Client: The target is ribonuclease VapC from Chloroflexota: MTTYMVDTHSLLWAFHKPGKLGKEARRAFEEAANGESRLLIPVMVLAELIFTIENKPVQADLEKILFAIQNSPNIDFVDFDYETALQLRNLTAIPEMHDRIIVAAAIEHEATLITFDKTIRESGLVDVVW
The starting antibody Fv is: VH: QVQLQESGPGLVKPSQTLSLTCTVSAYSIFPVLLYNWIRQHPGKGLEWIGYIDYLGDTYYNPSLKSRVTISRDTSKNQFSLKLSSVTAADTAVYYCARRLVGEGFRSWGQGTTLTVSS VL: DIQMTQSPSSLSASVGDRVTITCRASQNINNKLAWYQQKPGKVPKPLIYSASSLESGVPSRFSGSGSGTDFTLTISSLQPEDVATYFCHQYYSLPFTFGAGTKLELK

Predicted complex (target, then binder):
């Protein structure tokens, strides 16, 4: 069973602009919806999502998004802990801090990351789909 | 594999309201998956009726918009079609189908035949 | 509304023949076209999406081509189980529309 992980843009777009998702990203969300894969959300991604919805004119309803996630047994949150933070030192190919945290979480959980981020894809540090 | 199954009456009288329900084995939380009603008239092609997403947003074929309502009950993994003021022209096989945004209808129910007859 | 015109409306072919079915959109739909196979008494089965991408589990003898307004479904070597009606479908803009179908029969 495949384990996917989202970044902030892929999760936001899955809820309010699904046409912006790439083909493989849409298929990954379809797999998760079928219960055929596990979807992981880093807690930092949730925090960024909350701030994005509160601070920008996006057409998304945070309460509906959280309710929907809560009712999905194959969707889980993953914490950012001390051990993950120490791994950031090994990921210098990813200069941006929140991207590095997401990549570290994906490595730890052996997850395929749903992202279009060019730096992450070109790093080769994790499998990606878009 | 997602499974979709239509249920409803086989026969409806003219001027009445058709009501159909589709039960889905795993109703998606993501708007990237769209839940549609499509019908196929006897010996003819397919007509898209409309869709509803998990968040409750709906879109209808303009040719039917004045008569159609699509709704959902997420606690039962169901979405429903109501078509008012039916005539013989509404006789068709009615399908529910799930579409992936950017792609076509990837999963279909078995279909249910509805006949409008006096 | 985008009108989808399929041709031919019906055709007969022999096992092993190359079969070509066309679909024309009344306006540019980029590659937002799907093909479905429907056998008598059965539900439509997806074959092709994005004009040329083969759905999982569909035999490689099926292929799609085209972009813009003119699209083609090809069966490279017809098999007896390919007897069906084939529909094209545009998902470029609402309302979504379908071709009238091409009925394929075995000689």
């Amino acid at each position: 069973m495949t384990t996917y992980m989202v970044d902030t843009h892929s999760l936001l777009w899955a809820f309010h602009k699904p046409g912006k998702l790439g083909k493989e990203a849409r298929r990954a969300f379809e797999e998760a919806a079928n219960g055929e894969s596990r979807l992981l959300i880093p807690v930092m991604v949730l925090a960024e999502l909350i701030f994005t919805i509160e601070n920008k004119p996006v057409q998304a309803d945070l309460e509906k998004i959280l309710f929907a996630i809560q009712n999905s047994p194959n969707i889980d949150f993953v914490d950012f802990d001390y051990e993950t933070a120490l791994q950031l030192r090994n990921l210098t190919a990813i200069p941006e801090m929140h991207d590095r945290i997401i990549v570290a979480a994906a490595i730890e959980h052996e997850a395929t990351l749903i992202t279009f981020d060019k730096t992450i894809r070109e790093s080769g540090l994790v499998d990606v789909v878009w | 594999q997602v499974q979709l199954q239509e249920s409803g009456p086989g026969l409806v009288k003219p001027s009445q309201t058709l009501s159909l329900t589709c039960t889905v084995s795993a109703y998606s939380i993501f708007p990237v998956l769209l839940y549609n009603w499509i019908r196929q008239h006897p010996g003819k092609g397919l007509e898209w009726i409309g869709y509803i997403d998990y968040l409750g947003d709906t879109y209808y074929n303009p040719s039917l918009k004045s008569r159609v309502t699509i709704s959902r009950d997420t606690s039962k993994n169901q979405f429903s079609l109501k078509l008012s003021s039916v005539t013989a022209a509404d006789t068709a096989v009615y399908y529910c189908a799930r579409r992936l945004v950017g792609e076509g209808f990837r999963s279909w129910g078995q279909g249910t035949t509805l006949t409008v007859s006096s | 509304d985008i009108q989808m015109t399929q041709s031919p409306s019906s055709l007969s072919a022999s096992v092993g023949d190359r079969v070509t079915i066309t679909c024309r959109a009344s306006q540019n739909i980029n590659n937002k076209l799907a093909w479905y196979q429907q056998k008598p008494g059965k539900v439509p089965k997806p074959l092709i999406y994005s004009a040329s991408s083969l759905e999982s589990g569909v035999p490689s003898r099926f292929s799609g081509s085209g972009s813009g307004t003119d699209f083609t479904l090809t069966i490279s070597s017809l098999q007896p189980e390919d007897v069906a009606t084939y529909f094209c479908h545009q998902y470029y803009s609402l309302p979504f529309t379908f071709g009238a179908g091409t009925k394929l029969e075995l000689k």

Consultant: Every structure and binding effect discussed here is computed, not measured.

Client: Numbering each chain sequentially, with target residues unprefixed, is leucine in place of H:Ile29, plus glutamate in place of H:Leu33, likely to strengthen binding? H:Ile29 rests against Ala68, Ile69 and Ile75, and H:Leu33 against Glu30.

Consultant: No, it probably weakens it greatly. No reliable pose emerges. Glutamate could repel Glu30, but the two changes cannot be separated.

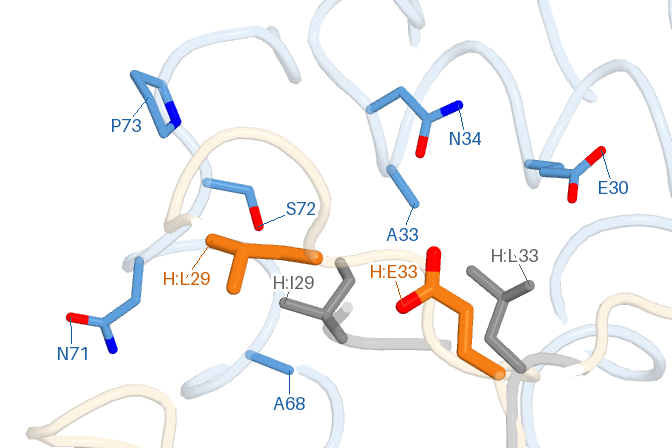
Changes to H:Leu29 and H:Glu33, overlaid on the earlier pose near Ala68 and Glu30, with old side chains gray, new ones orange and target residues blue. The close-ups each come from a single predicted structure, whose polar contacts are dashed; some don't hold up in repeat predictions, and the text doesn't count them.

Client: H:Tyr54 touches Ala68. With isoleucine in its place, is binding expected to go down?

Consultant: Yes, predicted binding drops. The pose is uncertain, though the site may prefer a flat ring.

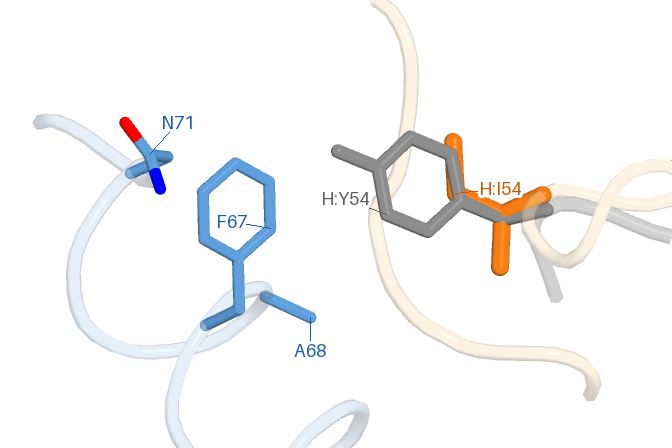
Isoleucine in place of H:Tyr54, near Phe67 and Ala68.

Client: Would valine in place of H:Pro31, which lies against Phe15, hurt the binder's modelled grip?

Consultant: Yes, it is expected to weaken sharply. The model cannot place this candidate confidently; proline may hold CDR-H1 in shape.

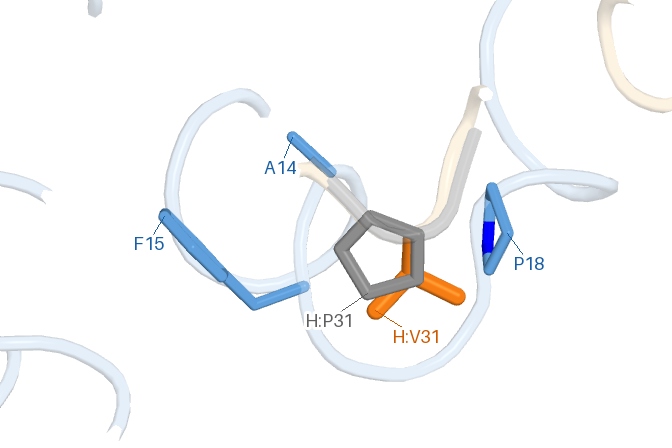
Valine in place of H:Pro31, near Phe15.

Client: Take phenylalanine in place of H:Tyr54, beside Ala68, and asparagine in place of H:Tyr59, which has no stable target contact. Is predicted binding weaker than in the running best, or stronger?

Consultant: Stronger, most likely, so both changes carry forward. H:Phe54 still meets Ala68, although H:Leu55 loses its backbone hydrogen bond to Lys64. A nonpolar ring may suit alanine's methyl group, but neither change can claim the gain alone.

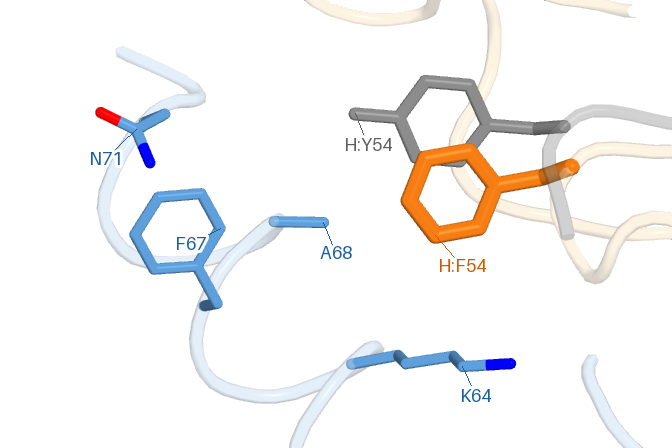
Phenylalanine in place of H:Tyr54, near Lys64 and Ala68.

Client: Evaluate phenylalanine in place of H:Arg99 with aspartate in place of H:Gly102. The arginine has no consistent target partner, and the glycine grazes Arg26.

Consultant: This candidate probably falls far short of the running best. Without a trustworthy pose, contacts cannot explain why.

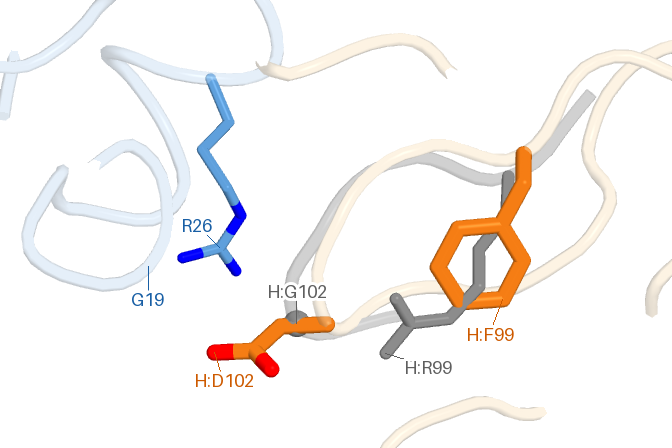
Changes to H:Phe99 and H:Asp102, with Gly19 and Arg26.

Client: Is isoleucine in place of H:Phe54, Ala68's partner, likely to strengthen binding?

Consultant: No, it probably weakens it. Isoleucine makes no lasting target contact, suggesting that the shorter, branched side chain lacks the ring's reach.

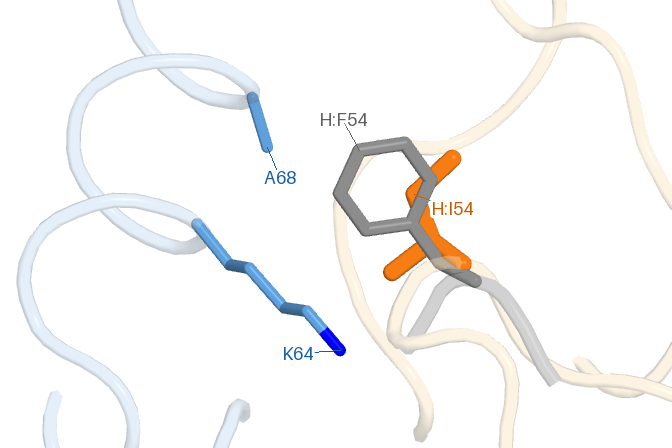
Isoleucine in place of H:Phe54, with Lys64 and Ala68.

Client: H:Leu100 nestles against Arg26, Arg27 and Glu30. Does computed binding fall with tyrosine in its place?

Consultant: Yes, it is predicted to fall steeply. No dependable pose results; perhaps the ring is too bulky to fit among those long side chains.

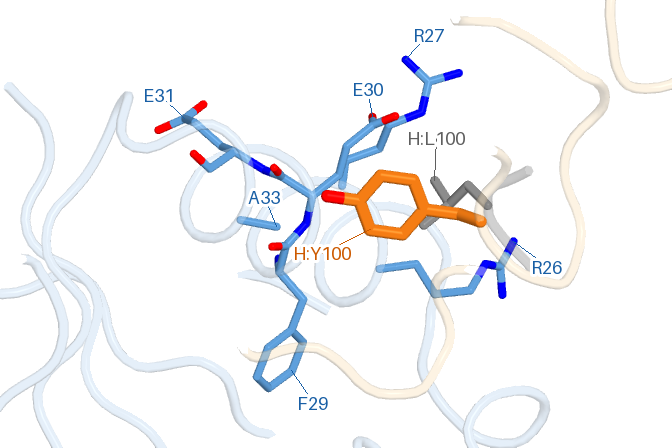
Tyrosine in place of H:Leu100, overlaid on the earlier pose near Arg26, Arg27 and Glu30.

Client: Would isoleucine in place of H:Leu33, which leans on Glu30, be expected to loosen the grip?

Consultant: Yes, modelled binding is much weaker, and the pose is unresolved. Leucine and isoleucine share size and nonpolar character, so branching nearer the backbone may be the problem.

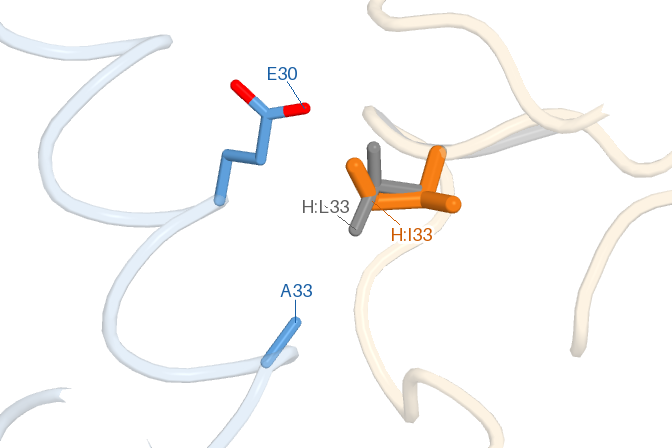
Isoleucine in place of H:Leu33, near Glu30 and Ala33.

Client: H:Ser28 only brushes Ala33. Would glycine in its place make predicted binding weaker or stronger?

Consultant: Stronger, most likely, and it joins the running best. Glycine also just brushes Ala33, but H:Ala26 now packs against Asn34, H:Ile29 against Ser72 and H:Leu55 against Lys64. Its backbone freedom may let the loops settle closer.

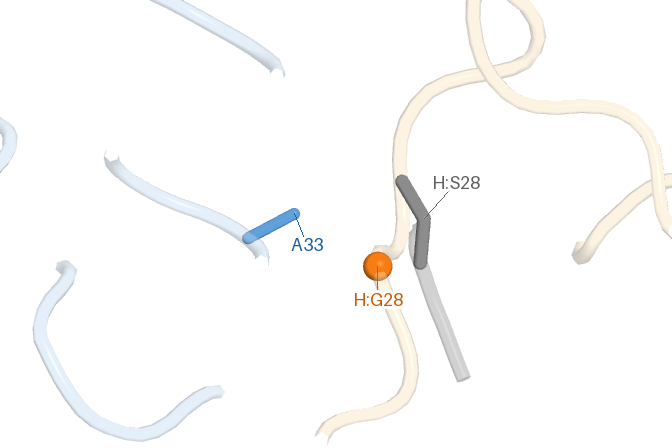
Glycine in place of H:Ser28, near Ala33.

Client: Evaluate aspartate in place of H:Gly102 on its own, where glycine hardly reaches Arg26.

Consultant: It probably outperforms the running best, and is kept. Aspartate lies against Arg26 and forms a salt bridge, apparently outweighing H:Glu103's lost packing with Arg27. That casts suspicion on H:Phe99 in the earlier pair, although the background has since changed.

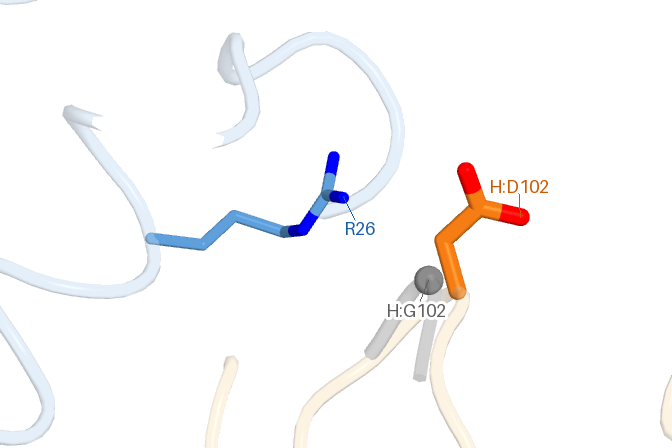
Aspartate in place of H:Gly102, near Arg26.

Client: The framework residue L:Tyr49 packs against and hydrogen-bonds to Lys23 and Arg27. Is phenylalanine in its place likely to strengthen binding?

Consultant: Yes, likely, and it carries forward. The ring keeps only its Lys23 packing, and H:Leu100 also loses touch with Arg27. These losses do not explain the gain.

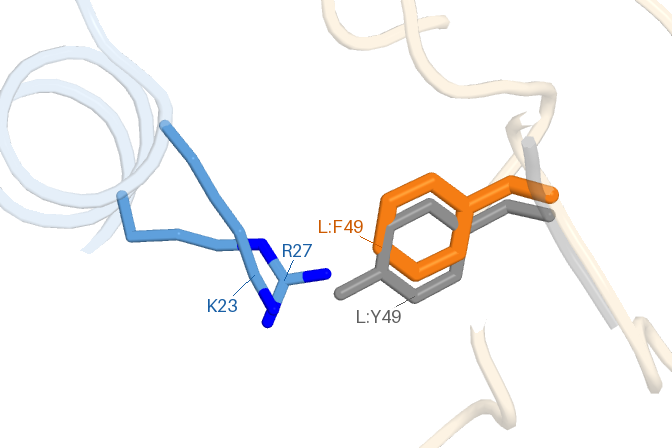
Phenylalanine in place of L:Tyr49, with Lys23 and Arg27.

Client: Does modelled binding go down with isoleucine in place of H:Phe54 and asparagine in place of H:Arg106? The ring touches Ala68, while the arginine salt-bridges Glu30 and lies against the like-charged Arg27.

Consultant: Yes, computed binding goes far down. H:Ile54 loses Ala68, H:Asn106 scarcely reaches Arg27 or Glu30, and H:Asp102 stops packing against Arg26. Losing the Glu30 bridge plausibly adds to the cost already predicted for isoleucine.

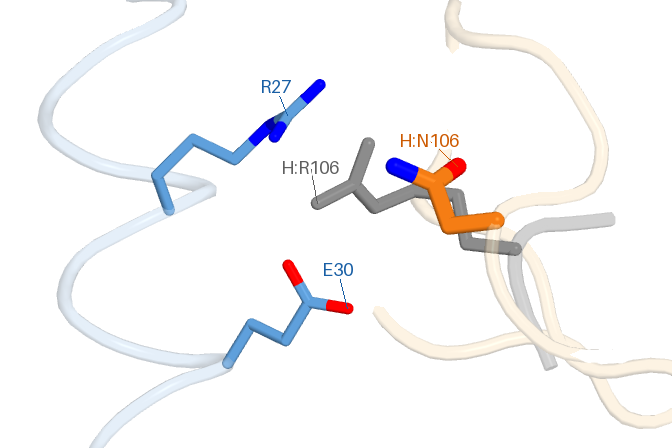
Asparagine in place of H:Arg106, with Arg27 and Glu30.

Client: Would isoleucine in place of H:Ala26, which touches Asn34, and glutamate in place of H:Arg106, Glu30's partner, be expected to hurt the grip?

Consultant: Yes, the predicted loss is large. H:Ile26 still touches Asn34, but H:Glu106 puts negative charge beside Glu30. H:Leu100 regains Arg27, while H:Ile29 loses Ser72, and H:Asp102 and H:Glu103 lose packing with Arg26. Repulsion is a plausible cause, though neither change is isolated.

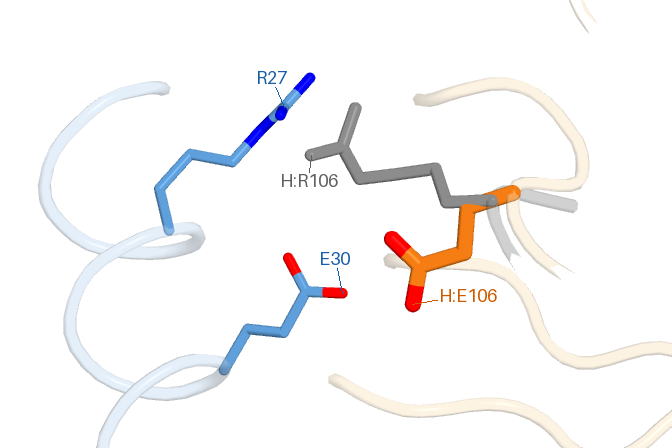
Glutamate in place of H:Arg106, with Arg27 and Glu30.

Client: H:Asp102 salt-bridges Arg26. With glutamine in its place, is predicted binding weaker or stronger?

Consultant: Much weaker, most likely. Glutamine touches Gly19 and Arg26 but forms no salt bridge. H:Ile29 also loses Ser72, and H:Leu55 loses the Lys64 hydrogen bond it has meanwhile regained. Aspartate beats both glycine and glutamine, so negative charge appears to matter.

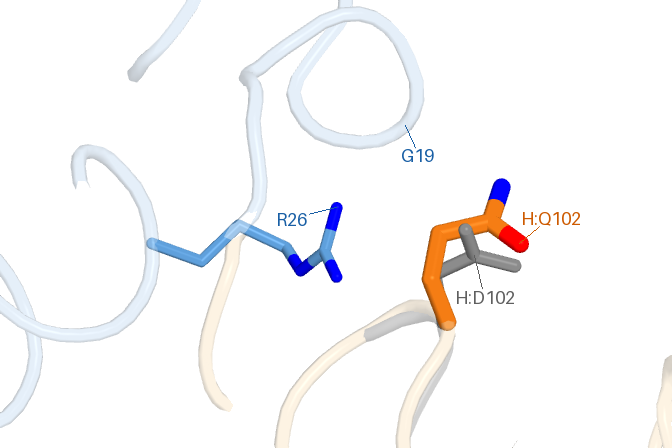
Glutamine in place of H:Asp102, near Gly19 and Arg26.

Client: Evaluate valine in place of H:Pro31, Phe15's neighbour, in the present running best.

Consultant: It probably underperforms by a wide margin. Valine touches Phe15 and Pro18, and its backbone hydrogen-bonds to that of Ala14. H:Phe30 gains Ala33, and L:Phe49 gains Arg27. Added contacts do not account for the decline; proline's rigidity may be worth more.

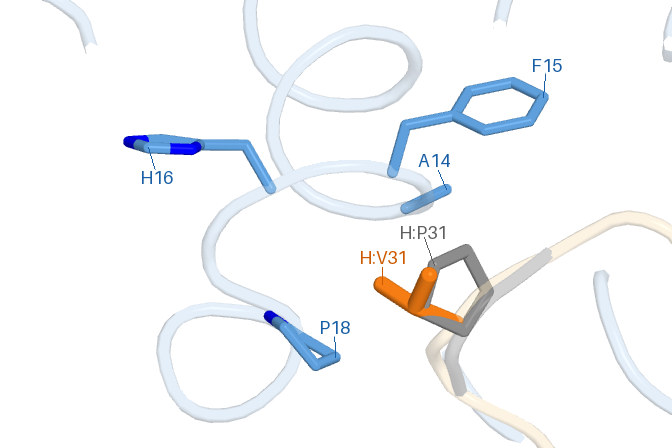
Valine in place of H:Pro31, near Ala14, Phe15 and Pro18.

Client: Which design is best overall?

Consultant: The one combining H:Gly28, H:Phe54, H:Asn59, H:Asp102 and L:Phe49. It is predicted to bind far better than the start, with a confidently modelled interface.
Its sequence is: VH: QVQLQESGPGLVKPSQTLSLTCTVSAYGIFPVLLYNWIRQHPGKGLEWIGYIDFLGDTNYNPSLKSRVTISRDTSKNQFSLKLSSVTAADTAVYYCARRLVDEGFRSWGQGTTLTVSS VL: DIQMTQSPSSLSASVGDRVTITCRASQNINNKLAWYQQKPGKVPKPLIFSASSLESGVPSRFSGSGSGTDFTLTISSLQPEDVATYFCHQYYSLPFTFGAGTKLELK

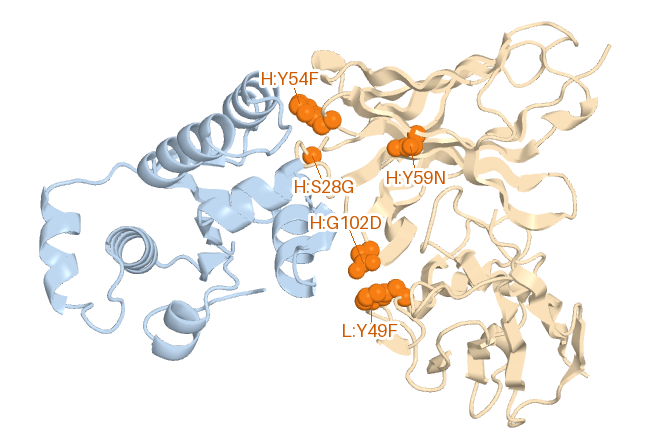
The final complex, with the target pale blue, the binder pale orange and side chains that differ from the start as orange spheres.

Client: What does this target want from a binder?

Consultant: The predictions favor nonpolar side chains on its hydrophobic patch: H:Ile29 against Ala68, Ile69 and Ile75, H:Phe30 among Leu11, Phe15, Phe29 and Leu39, proline at H:31, and an aromatic ring at H:54. Glycine at H:28 seems to help them settle.

Along the charged helix, they favor opposite charges: H:Asp102 for Arg26, H:Glu103 for Arg26 and Arg27, and H:Arg98 and H:Arg106 for Glu30. Leucines at H:33 and H:100 and phenylalanine at L:49 pack alongside.

They argue against valine at H:31, isoleucine at H:33 or H:54, tyrosine at H:100 and a neutral residue at H:102. Less certainly, since those changes come in pairs, they discourage removing H:Arg106 or placing an acid beside Glu30.